Q: How can a small binder cover a patch of alanine, leucine and phenylalanine while accommodating the charged side chains around it? That is the problem posed by this site on an NYN domain-containing protein from Candidatus Lambdaproteobacteria.

The target is: MPSVLRIAIFYDGTFFDKISKYFKFYHTRASYINFNGLHEFIRNKIAERYSTDAAYCHVVESHFFRGRFSFAAAKLANALEKDRILDQHLMYAGIQPHYHPMKETAEKAEEKGIDTWLSLEAYDMAVHKGFDLLVLFAGDQDFVPLIRKINSLGTRVMVLGADVEWEDNTGRRNWINTSQALINESCYPIMLNHEVDQRGNRNDSIIDGLFG

The starting minibinder is: GRRPTREDFIRAFQEFAESAGRELARLIRENGPLLSPALLKKAALSFLEDRLREFMFDFFRERRRR

The predicted pose of the binder on its target:
């Protein structure tokens, strides 16, 4: 029986949200990303990269990190239902949510400290659980120190990102980028939008499974 | 199908703005006293951004299908 590859997945939740919205509102697929389909995609890419079968690639940990509005702010933003739906999708996909309240200053409220929190949790789990591969769904170069620490453990890192630019209906340019510094530090960088566009014919069930 | 005219868009956008404005005003009345000015601003902007994105997507999708 071939060795099982133990995979841990860590999501920068805001980065994921941007990519999922891109596919819904600005891509011909016109659909949000399906978490279970994404896990299948990841398992298949890893199986391909390391010359094994997806049946031997097991997602043993999956963690989603994001800032979140308080109850009253979520009501004002009309986000209560969307938040509950997200929670259900994460739960059914076996993804553990990690929510941080928005940080406030006198001038603004913002998502702060998520990168640091994700990095500490990911490193702590990598040290104690000994994953074969860590998947980082993120694009910010602020994660470079995390990748370097995970590499020093002998754990391989897959960076799952996006690299896309589009013009919205008002003519304004928008983009999602993955830092080159982050790409350079990973053992296996994958740009999700490139995979979808290059493989996205009607006969690729793995790509089709990302949507719906 | 027929592409939307500038007049079609303006009329639809006015209806959207009136509807979204009324809803936002209600949400601020009900929830605003519980929020700092910073959170109120961020939540209100989030509401407007989401509603506008949905409006733009629906308006141009509807017109393309016709």
């Amino acid at each position: 029986m071939p060795s099982v590859l133990r995979i841990a997945i860590f999501y920068d939740g805001t980065f994921f949200d941007k990519i999922s919205k891109y596919f819904k509102f600005y891509h011909t697929r016109a659909s949000y990303i399906n978490f279970n389909g994404l896990h299948e995609f990841i398992r298949n890419k890893i199986a391909e990269r390391y010359s094994t079968d997806a049946a031997y690639c097991h997602v043993v940990e999956s963690h989603f990190f994001r800032g979140r509005f308080s109850f009253a702010a979520a009501k004002l933003a009309n986000a209560l239902e969307k938040d509950r739906i997200l929670d259900q999708h994460l739960m059914y996909a076996g993804i553990q949510p990690h929510y941080h309240p928005m940080k406030e200053t006198a001038e603004k409220a913002e998502e702060k400290g998520i990168d640091t929190w994700l990095s500490l949790e990911a490193y702590d789990m990598a040290v104690h659980k000994g994953f074969d591969l860590l998947v980082l769904f993120a694009g910010d170069q602020d994660f470079v120190p995390l990748i370097r620490k995970i590499n020093s453990l002998g754990t391989r890192v897959m960076v799952l990102g996006a690299d896309v630019e589009w013009e919205d209906n008002t003519g304004r340019r928008n983009w999602i980028n993955t830092s080159q510094a982050l790409i350079n530090e990973s053992c296996y960088p994958i740009m999700l939008n490139h995979e979808v566009d290059q493989r996205g014919n009607r006969n690729d069930s793995i790509i089709d499974g990302l949507f719906g | 199908g027929r592409r939307p005219t500038r007049e079609d868009f303006i009329r639809a956008f006015q209806e959207f703005a009136e509807s979204a404005g009324r809803e936002l005003a209600r949400l601020i009345r009900e929830n605003g006293p519980l929020l700092s000015p910073a959170l109120l601003k961020k939540a209100a902007l989030s509401f407007l951004e989401d509603r506008l994105r949905e409006f733009m997507f629906d308006f141009f999708r509807e017109r393309r299908r016709r």

A: It sets two helices against the site, covering nonpolar surface and forming salt bridges to the target's Lys82. Every structure and binding effect here is computed, not measured. Each mutant is compared with its parent, the best design so far.

Q: The binder's Lys41, in helix 2, has no steady target contact. Does predicted binding survive Lys41Arg intact?

A: Yes, intact. Arginine keeps the charge and likewise finds no steady partner. Farther along, the binder's Phe60 loses contact with the target's Asn169, at no apparent cost. The starting design remains the parent.

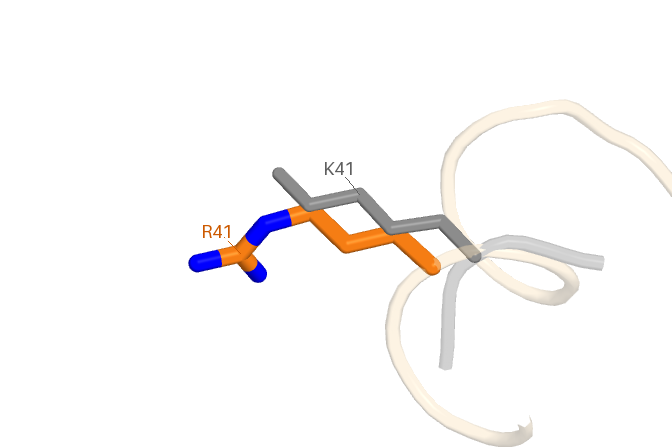
Lys41Arg, with no target residue near enough to draw; close-ups show old side chains in gray, new ones in orange and target residues in blue. Throughout, dashed lines are the polar contacts of just the one model drawn; the text counts only contacts that most of the models share.

Q: Leu34, in helix 1, rests against the target's Ala72. How does Leu34Phe compare with the parent?

A: It probably matches the parent, which stays. The ring meets the same alanine and nothing else, so its extra bulk seems to add little.

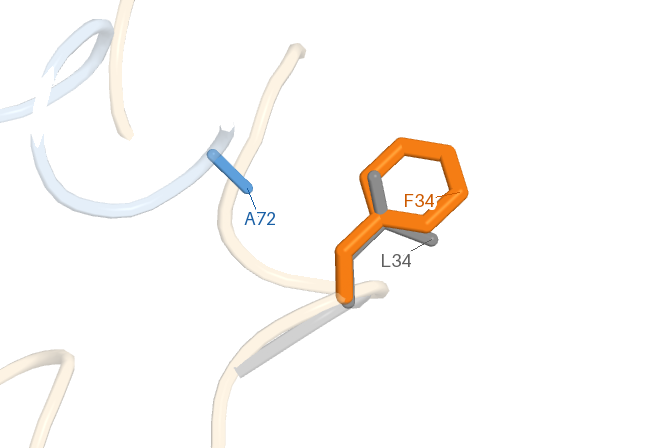
Leu34Phe beside the target's Ala72.

Q: Leu24, in helix 1, only grazes the target's Leu76. Is Leu24Asp a tighter or a looser binder?

A: Looser, by prediction, and it is dropped. No reliable bound arrangement emerges. The leucine may help hold the binder's helices together, a job that suits a charged aspartate poorly.

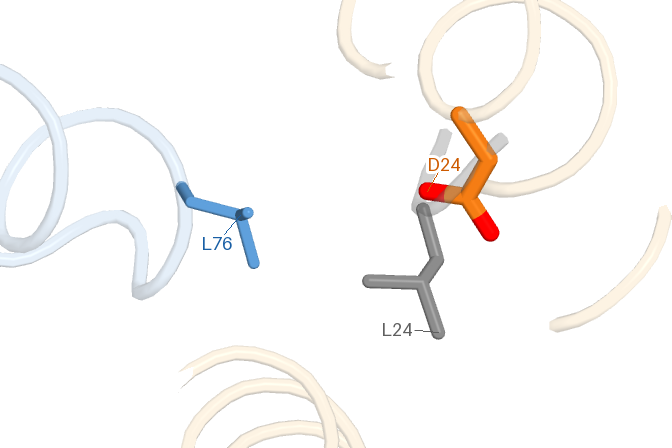
Leu24Asp laid onto the parent's pose, near the target's Leu76.

Q: In helix 2, Asp50 forms a salt bridge with the target's Lys82, and Phe57 lies against its Phe25. Does binding hold up under Asp50Ser + Phe57Leu?

A: No, it is predicted to weaken, so the parent stays. The mutant cannot be placed confidently. Serine lacks the charge and leucine the aromatic ring, and either loss could be responsible.

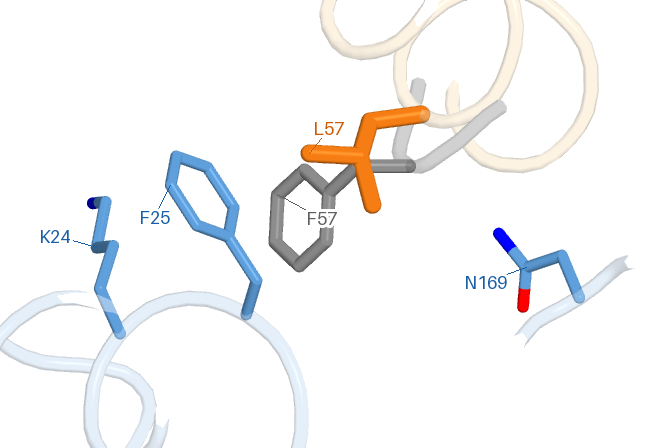
Phe57Leu with the target's Lys24, Phe25 and Asn169.

Q: Leu40, in helix 2, brushes the target's Leu76. How does Leu40Arg measure up?

A: It probably outperforms the parent by a wide margin, and becomes the new parent. Arginine also just brushes Leu76, so the contacts don't explain the gain. Perhaps a charged side chain suits this edge of the interface better than a greasy one.

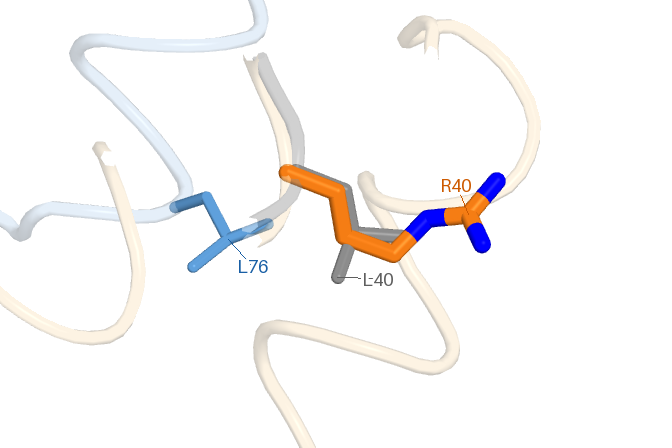
Leu40Arg near the target's Leu76.

Q: In helix 2, Lys42 lies along the target's Phe69, Met102, Ala109 and Glu110, while Ala43 meets its Ala73 and Leu76. Is Lys42Arg + Ala43Leu tighter or looser?

A: Far looser in the prediction, and it is discarded. There is no dependable pose to inspect. Both side chains grow where the helix sits close to the target, so crowding is plausible, though neither can be blamed alone.

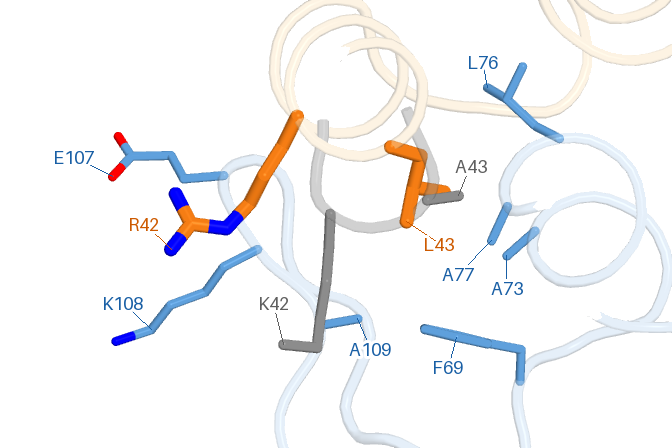
Lys42Arg + Ala43Leu with target residues including Phe69, Ala73, Leu76 and Ala109.

Q: Met56, in helix 2, touches the target's Asn169. Does binding survive Met56Ser?

A: Yes, it is expected to stay about level, and the parent is kept. Serine still touches Asn169 and adds a hydrogen bond to it. That bond may merely replace those both groups would make with water.

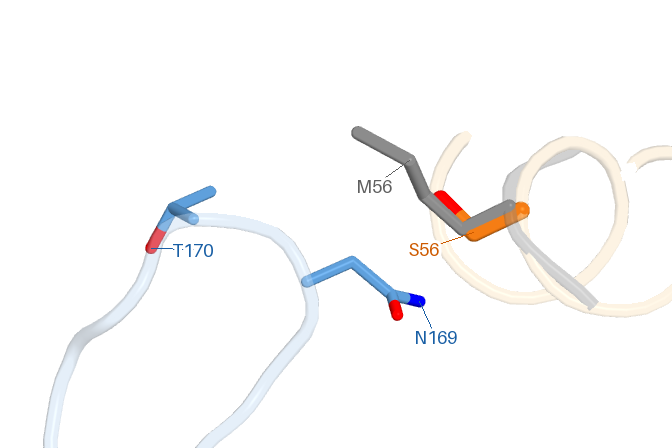
Met56Ser with the target's Asn169 and Thr170.

Q: Glu23, in helix 1, only just reaches the target's Asn78. How does Glu23Gln compare?

A: It probably matches the parent and is not adopted. Glutamine makes the same faint contact, suggesting that the negative charge matters little here.

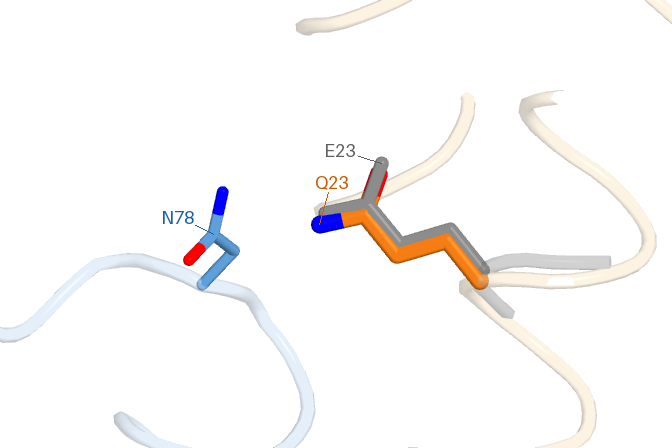
Glu23Gln near the target's Asn78.

Q: The binder's Lys42 contacts the target's Phe69, Met102, Ala109 and Glu110. Is Lys42Phe tighter or looser?

A: Much looser, as modelled, so lysine stays. The ring keeps Phe69, Met102 and Ala109 but loses Glu110, and the binder's Ser46 comes away from Phe69. Lysine probably fits because it combines a slim, flexible hydrocarbon stem with a positive tip near the glutamate.

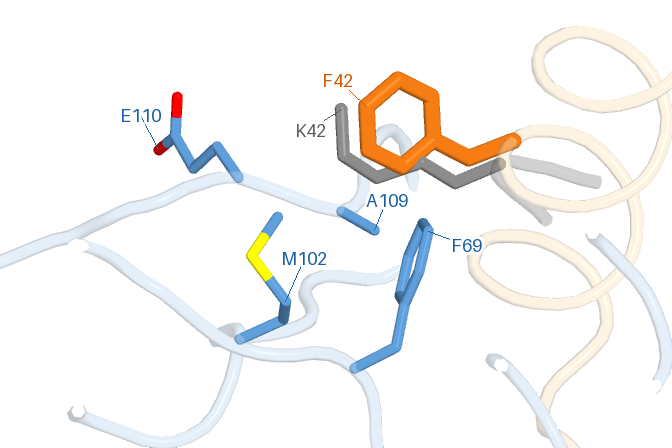
Lys42Phe with the target's Phe69, Met102, Ala109 and Glu110.

Q: In helix 1, Leu27 sits against the target's Leu76, which Gly32 hardly touches. Does binding come through Leu27Met + Gly32Ala intact?

A: No, predicted binding falls sharply, and the parent stands. No trustworthy pose results. Methionine might fit badly, or alanine might disturb the end of the helix, where glycine can adopt backbone angles that other residues resist. The pair leaves this unresolved.

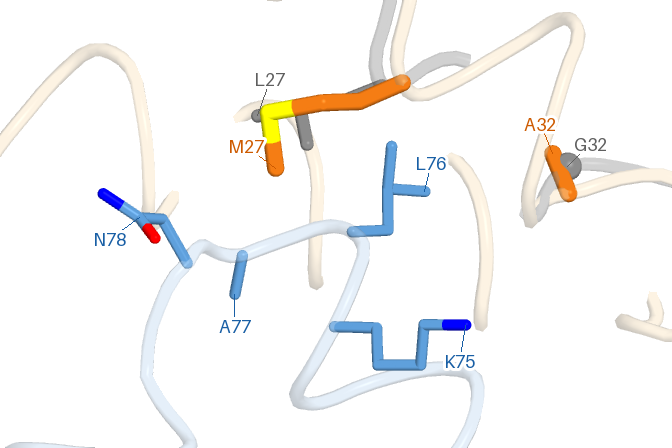
Leu27Met + Gly32Ala with the target's Lys75, Leu76, Ala77 and Asn78.

Q: In helix 2, Leu39 contacts the target's Met102, Glu104 and Ala109, and Ala44 grazes its Leu76. How does Leu39Phe + Ala44Leu fare?

A: It probably underperforms the parent badly, and is set aside. Its placement on the target is uncertain. Either larger side chain could obstruct the fit or disturb the binder's own packing.

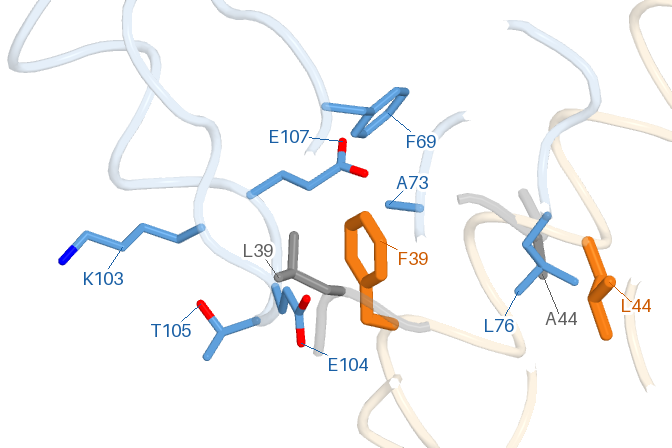
Leu39Phe + Ala44Leu with target residues including Phe69, Ala73, Leu76 and Glu104.

Q: The binder's Ala43 nestles against the target's Ala73 and Leu76. Is Ala43Gly tighter or looser?

A: Far looser, the prediction says, so alanine stays. The mutant has no convincing bound pose. Glycine removes a methyl group and favors helices less, so both packing and helix stability may suffer.

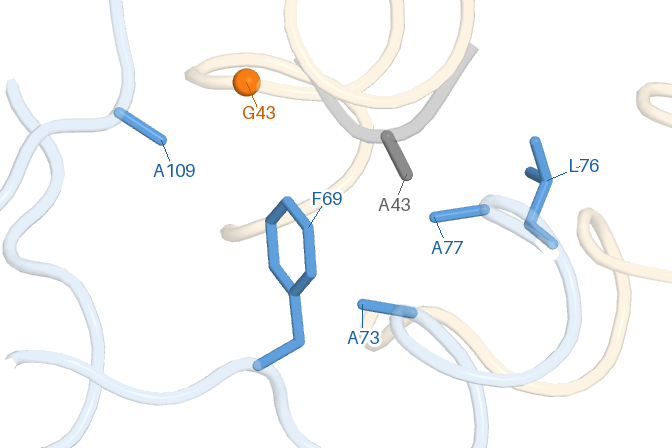
Ala43Gly laid onto the parent's pose, with the target's Phe69, Ala73, Leu76, Ala77 and Ala109.

Q: Leu39 meets the target's Met102, Glu104 and Ala109, while Arg63, late in helix 2, has no steady partner there. Does binding survive Leu39Met + Arg63Tyr?

A: Yes, and it is predicted to improve, making this the parent. Met39 keeps leucine's contacts and also reaches the target's Phe69 and Ala73, while Tyr63 makes no lasting contact. A flexible, unbranched chain may fill this space better, although the methionine's effect is not isolated.

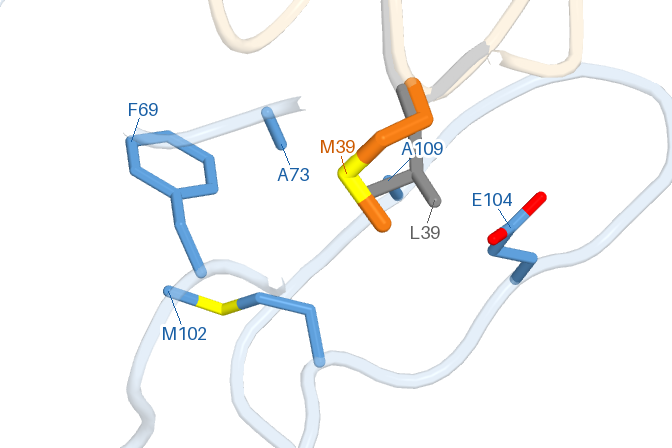
Leu39Met with the target's Phe69, Ala73, Met102, Glu104 and Ala109.

Q: The binder's Leu34 still rests on the target's Ala72. How does Leu34Met compare?

A: It probably equals the parent, which is retained. Methionine touches only Ala72, as leucine and phenylalanine do, so this spot appears to accept various nonpolar shapes.

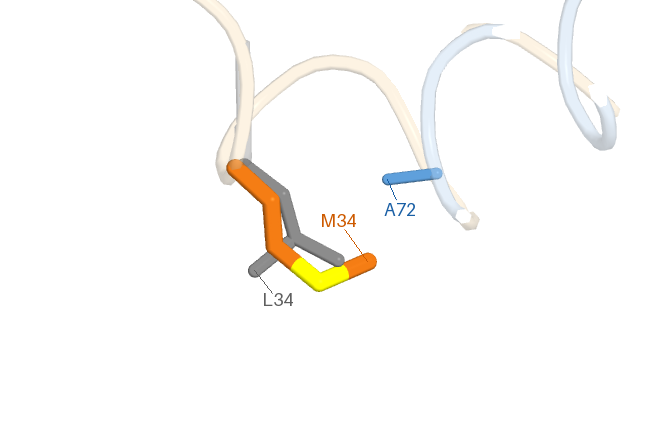
Leu34Met beside the target's Ala72.

Q: In helix 1, Leu27 touches the target's Leu76, and Asn31 its Lys75 and Leu76. Is Leu27Asn + Asn31Tyr tighter or looser?

A: Tighter, by prediction, and both substitutions are kept. Asn27 stays against Leu76 and hydrogen-bonds to the backbone of Lys75 and Leu76. Tyr31 lies against Ala72 and Lys75, while the binder's Ala43 loses a contact with the target's Phe69. The amide may satisfy exposed backbone groups as the ring covers nonpolar surface, but their contributions cannot be separated.

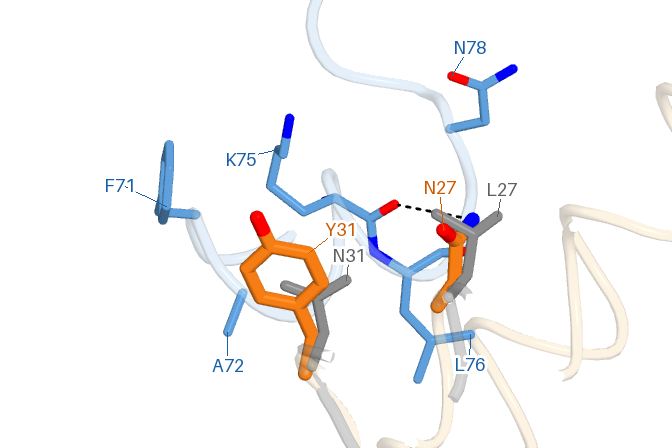
Leu27Asn + Asn31Tyr with the target's Phe71, Ala72, Lys75, Leu76 and Asn78.

Q: Which design is best overall?

A: This last mutant, which carries Leu27Asn + Asn31Tyr + Leu39Met + Leu40Arg + Arg63Tyr. It has a confidently modelled interface and is predicted to bind far better than the starting design.

Its sequence is: GRRPTREDFIRAFQEFAESAGRELARNIREYGPLLSPAMRKKAALSFLEDRLREFMFDFFREYRRR

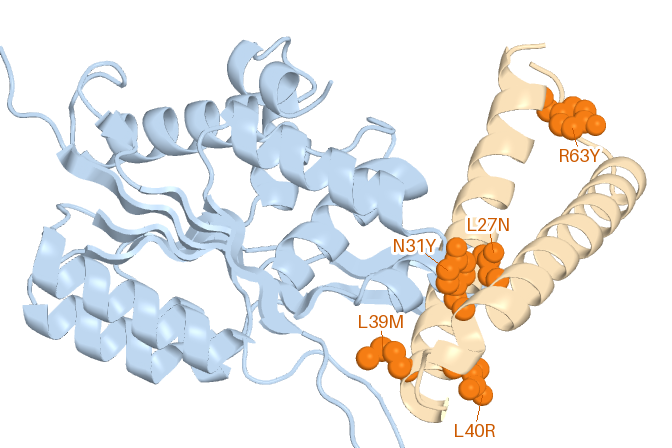
The final complex, with the target pale blue, the binder pale orange and side chains that differ from the start as orange spheres.

Q: What does this target want from a binder?

A: The predictions favor a close fit of helix 2 over the target's Phe69, Ala73, Leu76 and Ala109. On the binder, that means a small alanine at 43, lysine at 42, and arginine rather than leucine at the neighboring position 40. They also favor methionine at 39, a backbone-binding asparagine at 27 and tyrosine at 31, though each arrives with another substitution.

The binder's Leu35 and Phe47 extend the nonpolar cover, Asp50 and Glu54 pair with the target's Lys82, and Phe57 meets its Phe25. Positions 23, 34, 41 and 56 tolerate the alternatives tried.

The predictions argue against aspartate at 24, phenylalanine at 42 and glycine at 43. As pairs, Asp50Ser + Phe57Leu, Leu27Met + Gly32Ala, Lys42Arg + Ala43Leu and Leu39Phe + Ala44Leu are also disfavored, the latter two suggesting caution about added bulk where helix 2 lies close to the target.